Researcher: The target is a nucleotidyl transferase AbiEii/AbiGii toxin family protein from a Gammaproteobacteria bacterium.

Target sequence: MFYLELFKQLERHNVRYLLVGGLAMNLHGVPRMTMDIDIILLLDDKNLDSFIETAKAMKLTPAIPVALEDILDAGKRKQWIDEKNLIAFPLRSEDGGAPALDVVLSHNLDMDTALKNASKKKLGDTTVLVASIDDMIKLKQLAGRKQDLSDIEQLQRIKP

Starting binder: MARRYRFEDLSPDDQEQYRNFPMDGQPPASEDEVVFERPTRSQLEQRKLAVESVLADPDISDPEIRRKFRELLRIVERQLRRL

Computed backbone of the complex, before any changes:
Amino acid sequence: MFYLELFKQLERHNVRYLLVGGLAMNLHGVPRMTMDIDIILLLDDKNLDSFIETAKAMKLTPAIPVALEDILDAGKRKQWIDEKNLIAFPLRSEDGGAPALDVVLSHNLDMDTALKNASKKKLGDTTVLVASIDDMIKLKQLAGRKQDLSDIEQLQRIKP
Amino acid sequence: MARRYRFEDLSPDDQEQYRNFPMDGQPPASEDEVVFERPTRSQLEQRKLAVESVLADPDISDPEIRRKFRELLRIVERQLRRL
């Protein structure tokens, strides 16, 4: 199962990440019928190398015409954001039924703080690092869409 | 791939799913037309895992949240049986 294998491999390779998006909403208790996985990575070279190893082990390839290793190049990441409006780096499995994996490149979190505040949630028998409710709210405030405002309200309701 | 449908052409289970749990990025739809993508078996199995994990989480104790996720589980299990 793709979900379990992904998070197991991320843990095995010591990748520092946060789960965000619709699956994170579900794991915090806000229902969403999402199929895709959205993550934020710490963008230092060591962490990106570990993520590249994870993606290779799972046979994930970019859904855009770039090399997987191009994510290491800060200049290319900046160019994608500034010139292509690419807010996420999309990956796909060779298995056409698997969920898409998006690595969010453009966001407003301080990753050192956000990683310290992460929630550990279970997905089956696998531990997943989920962005805190407060950080999910920050991300949705940045996006500002109609659904995001509703999501903020629901996240605020479930805060301790 | 998400496609445009008449809402009335969706199965009863798909109608229930759409009303209770809209897909991400979808605008609110009239009853006449909706944007919907029927999930694959693999997508349904992964959705089931996520819902079961929420129901197993001791920190999620609100009865209304749990009731909604139990409804989701029933919907997903029916969809899997009908593939």
């Amino acid at each position: 199962m793709f979900y379990l294998e992904l998070f197991k491999q991320l843990e095995r390779h010591n990748v520092r990440y946060l789960l965000v998006g619709g699956l994170a909403m579900n794991l915090h208790g806000v229902p969403r019928m999402t199929m895709d996985i959205d993550i934020i990575l710490l963008l230092d070279d060591k962490n990106l190398d570990s993520f590249i190893e994870t993606a290779k082990a799972m046979k994930l390839t970019p859904a855009i015409p770039v090399a997987l290793e191009d994510i290491l190049d800060a200049g290319k990441r900046k160019q994608w954001i500034d010139e292509k409006n690419l807010i996420a780096f999309p990956l796909r499995s060779e298995d056409g039924g698997a969920p898409a994996l998006d690595v969010v490149l453009s966001h407003n979190l301080d990753m050192d703080t956000a990683l310290k505040n992460a929630s550990k949630k279970k997905l089956g028998d696998t531990t997943v690092l989920v962005a805190s409710i407060d950080d999910m709210i920050k991300l949705k405030q940045l996006a500002g869409r109609k659904q995001d405002l509703s999501d903020i309200e629901q996240l605020q309701r479930i805060k301790p | 791939m998400a496609r445009r449908y008449r809402f009335e052409d969706l199965s009863p289970d798909d109608q229930e799913q759409y009303r209770n749990f809209p897909m991400d990025g979808q605008p609110p739809a009239s009853e006449d037309e909706v944007v919907f993508e029927r999930p694959t078996r693999s997508q349904l199995e992964q959705r089931k895992l996520a819902v079961e994990s929420v129901l197993a989480d001791p920190d999620i104790s609100d009865p209304e949240i749990r009731r909604k996720f139990r409804e989701l589980l029933r919907i997903v299990e029916r969809q899997l049986r009908r593939l």

Modeller: All structures and binding effects here are predicted by computation, not measured.

Researcher: True or false: changing the binder's Q to F at position 43 and S to D at 53 would cost it some binding.

Modeller: True, the predicted loss is large. In helix 2, Q43 touches target M35, while S53 rests on target L123 and hydrogen-bonds to the G124 backbone. The mutant has no reliable placement. A charge beside leucine may be costly, but either edit could be responsible.

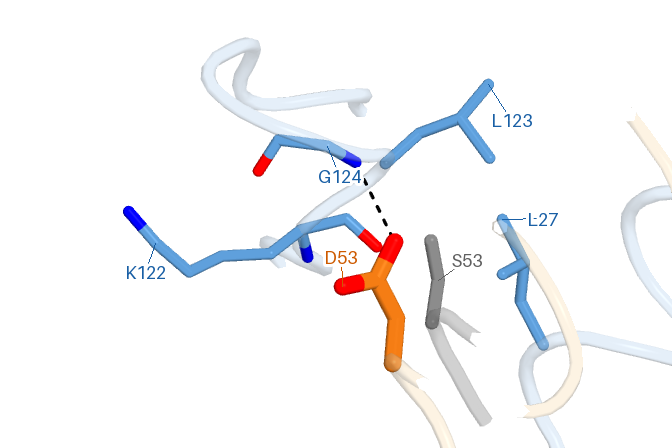
Binder S to D at 53 near target L123 and G124, with the old side chain gray, the new one orange and target residues blue. Here and below, any dashes link polar atoms that lie close in one sampled model; some don't hold up in repeat predictions, and the text doesn't count them.

Researcher: I need at least the working design's binding. Do Q to E at 17, F to M at 21, S to T at 53 and K to E at 68 clear that bar?

Modeller: No, the prediction falls short. Binder 17 and 21 both let go of target M33, and 21 also leaves P31. T53 touches target L27 and L123 but lacks the backbone hydrogen bond. E68's new salt bridge to target R157 apparently cannot compensate.

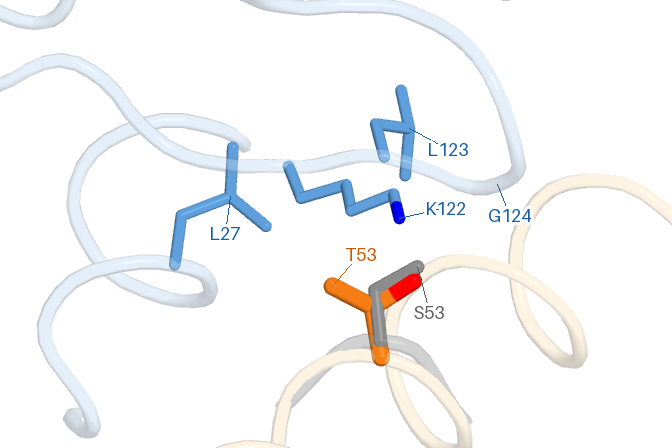
S to T at 53, with target L27, L123 and G124.

Researcher: Tell me if F to Q at 21, A to R at 50 and F to K at 69 compromise binding.

Modeller: Yes, severely, in the prediction. The binder docks differently, with R50 pairing with target D36 and D102. Helix 3's F69 covers target N26, G29, V30 and P31, whereas K69 bonds to the target's G96 backbone. Losing that aromatic cover or enlarging position 50 could explain the move.

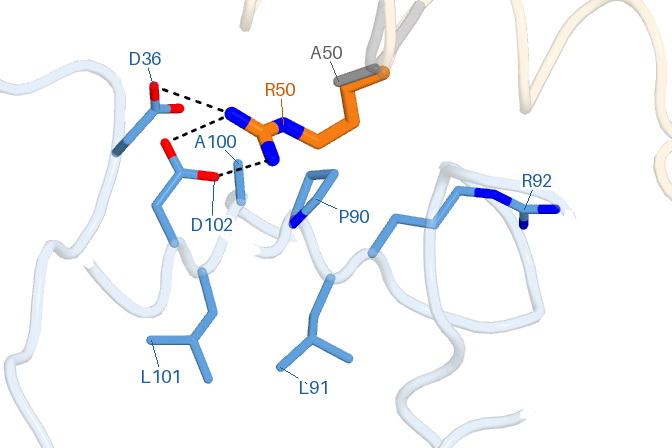
A to R at 50 near target D36 and D102, with the old binder laid onto the new pose.

Researcher: With Q to H at 17 and F to Y at 69, can the mutant out-bind the working design?

Modeller: No, it is a predicted tie, so the starting design stays. H17 still meets target M33. Y69 keeps a ring against target G29 and P31 and adds hydrogen bonds to N26 and the V30 backbone, without evident net benefit.

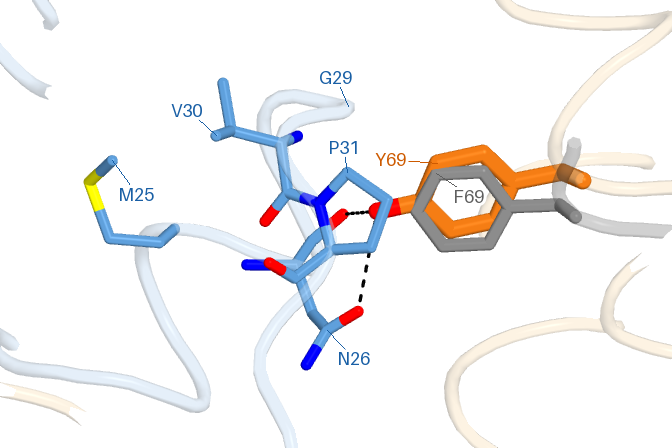
F to Y at 69, with target N26, G29, V30 and P31.

Researcher: Would ordering F to Y at 21, Q to G at 46 and F to L at 69 give me a better binder?

Modeller: No, the expected binding is much worse. Y21 preserves its contacts, but glycine gives up Q46's fit against target M1, F2, Y3 and P99 and its bond to the Y3 backbone. L69 reaches only target P31. Shrinking both side chains probably leaves too little surface engaged.

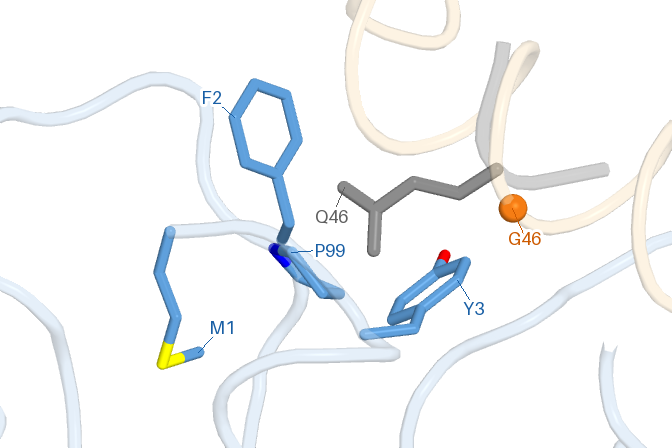
Q to G at 46, with target M1, F2, Y3 and P99.

Researcher: True or false: E to S at 45, I to M at 60 and F to I at 69 would cost binding.

Modeller: True, predicted binding drops. Binder 45 only grazes target M1 either way, and M60 settles against target H28 and G29. But I69 loses target N26 and V30, suggesting that a branched side chain covers this loop less well than a ring.

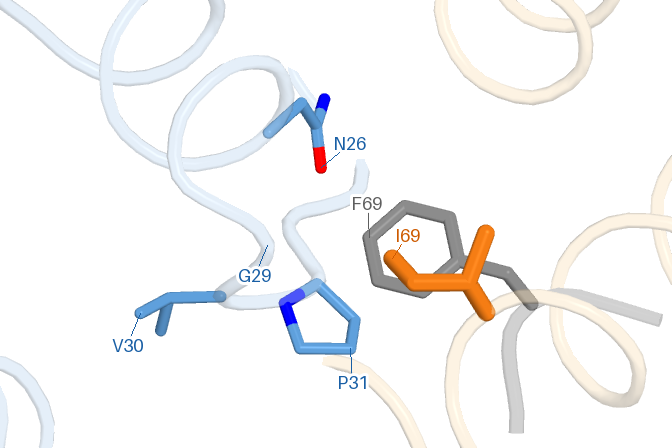
F to I at 69, with target N26, G29, V30 and P31.

Researcher: Do Q to N at 46 and L to Y at 72 at least match the working design?

Modeller: Yes, they are predicted to surpass it, and this becomes the working design. The shorter N46 hydrogen-bonds to the backbones of both target F2 and Y3. Y72 trades target P31 for R32, bonding to its backbone, and binder T40 gains a bond to target G97. Either edit could supply the gain.

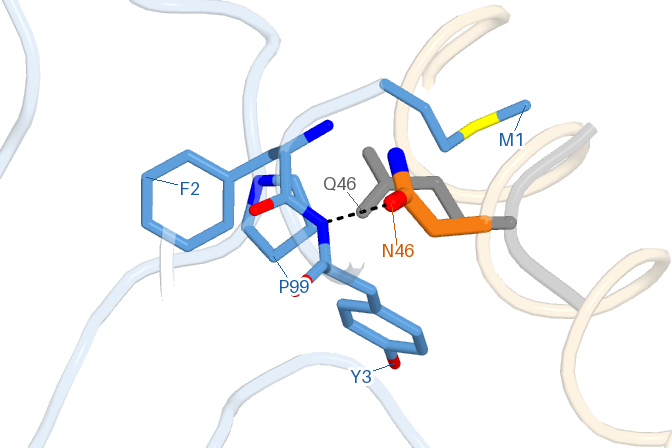
Q to N at 46, with target M1, F2, Y3 and P99.

Researcher: Tell me if P to L at 27 and V to F at 54 compromise binding.

Modeller: Yes, modelled binding falls sharply. The new loop leucine merely brushes target K146. F54 keeps valine's contact with target L27 and adds G29, but binder D57 loses its salt bridge to target K121, and N46 loses target M1. The bulky ring may unseat helix 2.

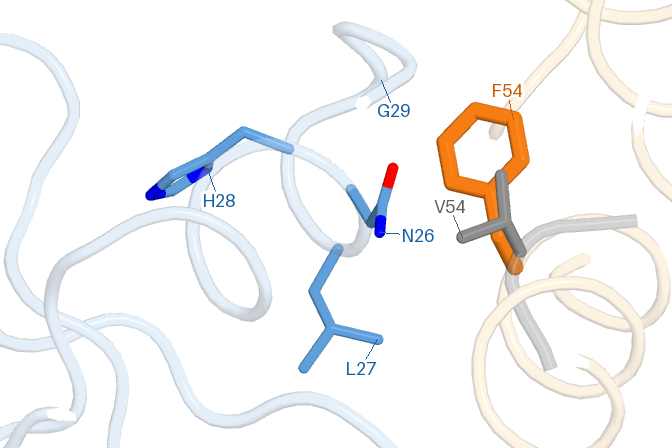
V to F at 54, with target L27 and G29.

Researcher: Can Q to E at 43 with V to E at 54 out-bind the working design?

Modeller: No, it is predicted to fall far short. Binder 43 still touches target P99. E54 adds target N26 but sets a charge against hydrophobic L27, a plausible penalty. The bridge from binder D57 to target K121 disappears again.

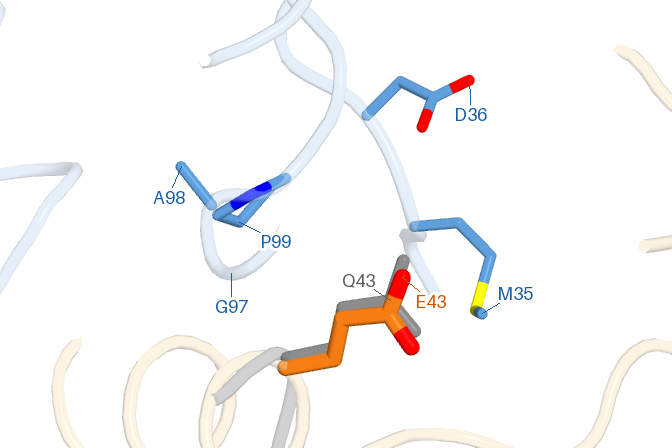
Q to E at 43, with target M35, D36 and P99.

Researcher: Would P to V at 22, D to A at 24 and F to V at 36 give me a better binder?

Modeller: No, a predicted equivalent, and the working design stays. Binder 22 loses a backbone hydrogen bond with target M33, which F36 only skims. Removing D24 ends a salt bridge to target K140 but also a likely repulsion from D151, so these may offset.

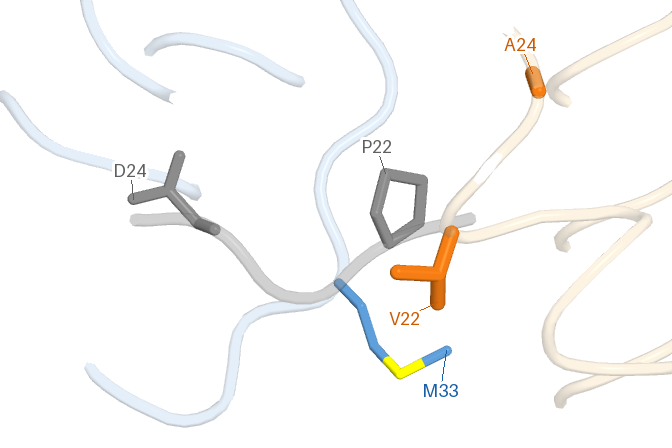
D to A at 24 and P to V at 22, with target M33 and the old binder laid onto the new pose.

Researcher: True or false: S to V at 42, R to M at 47, L to R at 49 and A to K at 50 would cost binding.

Modeller: True, the computed loss is large. Binder 42 stays marginal, and M47 loses arginine's bond to the target's T34 backbone. K50 bonds there and to target N26, but R49 abandons leucine's fit against target L4 and L123. Charging that hydrophobic patch is one likely cause.

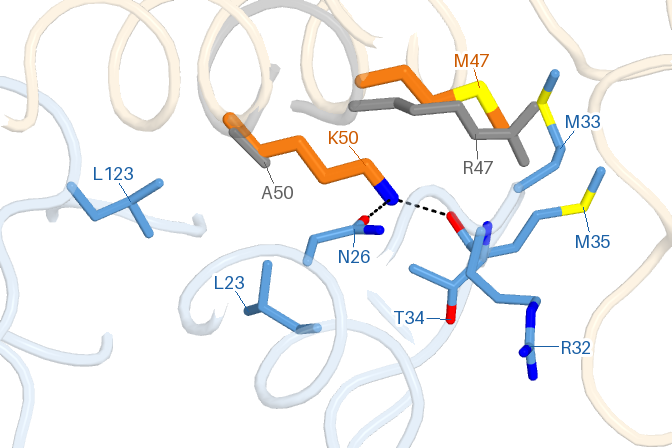
A to K at 50 and R to M at 47, with target L23, N26, M33, T34 and M35.

Researcher: I need to hold the working design's level. Do E to A at 31, V to L at 34 and R to Y at 47 manage that?

Modeller: Yes, they exceed it in the prediction, and all carry forward. Binder 31 and 34 make no lasting target contact. Where arginine meets target M33 and T34, Y47 lies along R32 through M35 and hydrogen-bonds to N26 and the R32 backbone. That combination of ring and hydroxyl is the likeliest explanation, though not isolated.

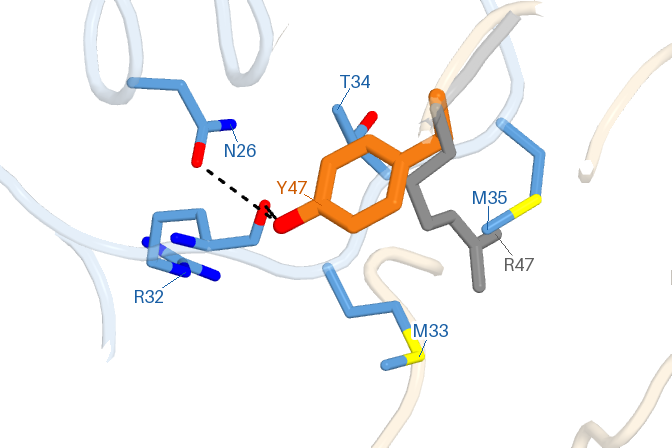
R to Y at 47, with target N26 and R32 through M35.

Researcher: Tell me if N to H at 20, D to A at 24, E to M at 71 and Y to L at 72 compromise binding.

Modeller: They don't; predicted binding strengthens, making this the working design. H20 grazes target Q147, M71 has no stable contact, and A24 gives up a salt bridge, here to target R32. L72 keeps target P31 but drops R32 and M33. The contacts don't explain this gain.

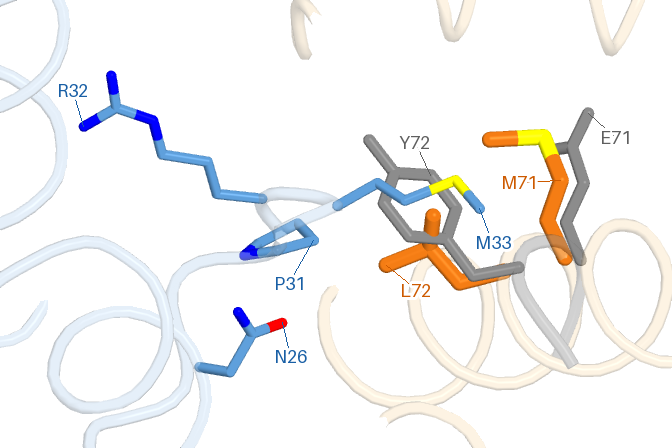
Y to L at 72 and E to M at 71, with target P31, R32 and M33.

Researcher: Can Q to L at 43, L to F at 44, E to R at 45 and N to D at 46 out-bind the working design?

Modeller: No, the prediction falls short. Binder 43 and 45 keep their partners, while F44 makes no lasting contact. D46 retains both backbone bonds but loses target P99, and binder L72 leaves target P31. A partly buried charge at 46 may contribute.

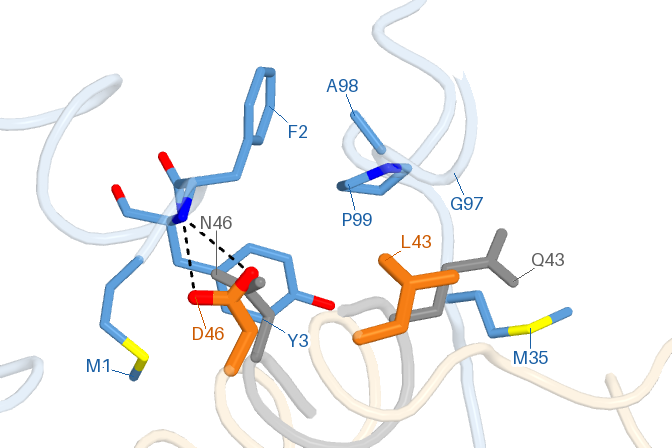
N to D at 46 and Q to L at 43, with target F2, Y3, M35 and P99.

Researcher: Would ordering F to S at 21, L to W at 44, L to M at 49 and L to M at 72 give me a better binder?

Modeller: No, a worse one, as modelled. W44 gains target M33 and M35, and both new methionines reach more residues, but S21 loses target P31 and the binder shifts. The extra contacts may come at the expense of overall fit.

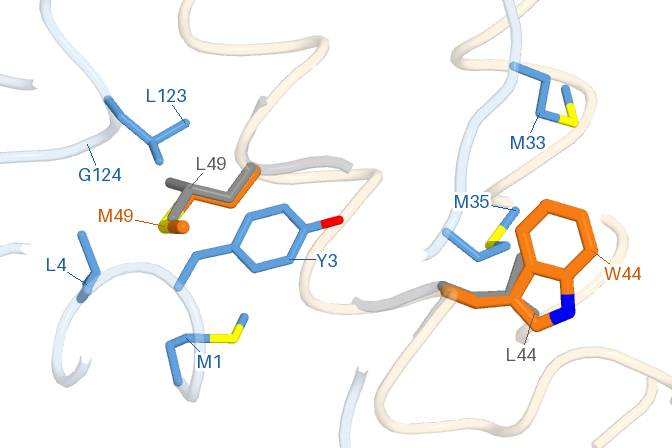
L to M at 49 and L to W at 44, with target L4, M33, M35 and L123.

Researcher: Which design is best overall?

Modeller: The mutant carrying H20, A24, A31, L34, N46, Y47 and M71, with leucine restored at 72. Its predicted binding is far better than the start's, with a confidently modelled interface.

Final binder: MARRYRFEDLSPDDQEQYRHFPMAGQPPASADELVFERPTRSQLENYKLAVESVLADPDISDPEIRRKFRMLLRIVERQLRRL

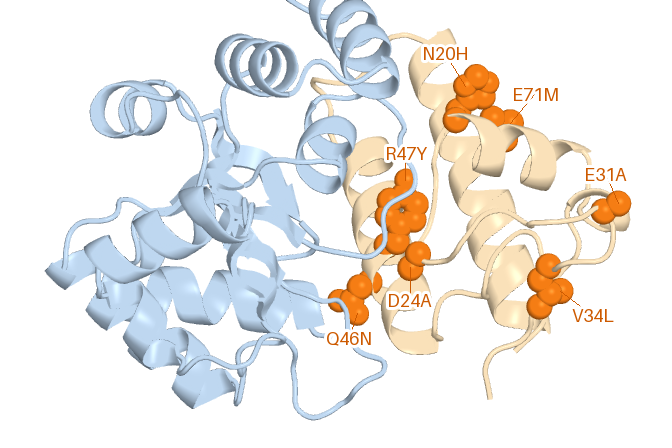
The final complex, with the target pale blue, the binder pale orange and side chains differing from the start as orange spheres.

Researcher: What does this target want from a binder?

Modeller: The predictions favor a neutral amide at binder 46, bonding to the target's F2 and Y3 backbone, and tyrosine at 47, reaching target N26 and the R32 to M35 loop. They favor an aromatic ring at binder 69 over target G29 and P31, with F21 and L72 also against P31. Keep binder L49, S53 and V54 against the target's L4, L123 and L27 patch, with binder D57 pairing with target K121.

Although these edits all come in combinations, the predictions argue against charge at binder 49, 50, 53 or 54, bulk at 54, glycine at 46, and losing the ring at 21 or 69.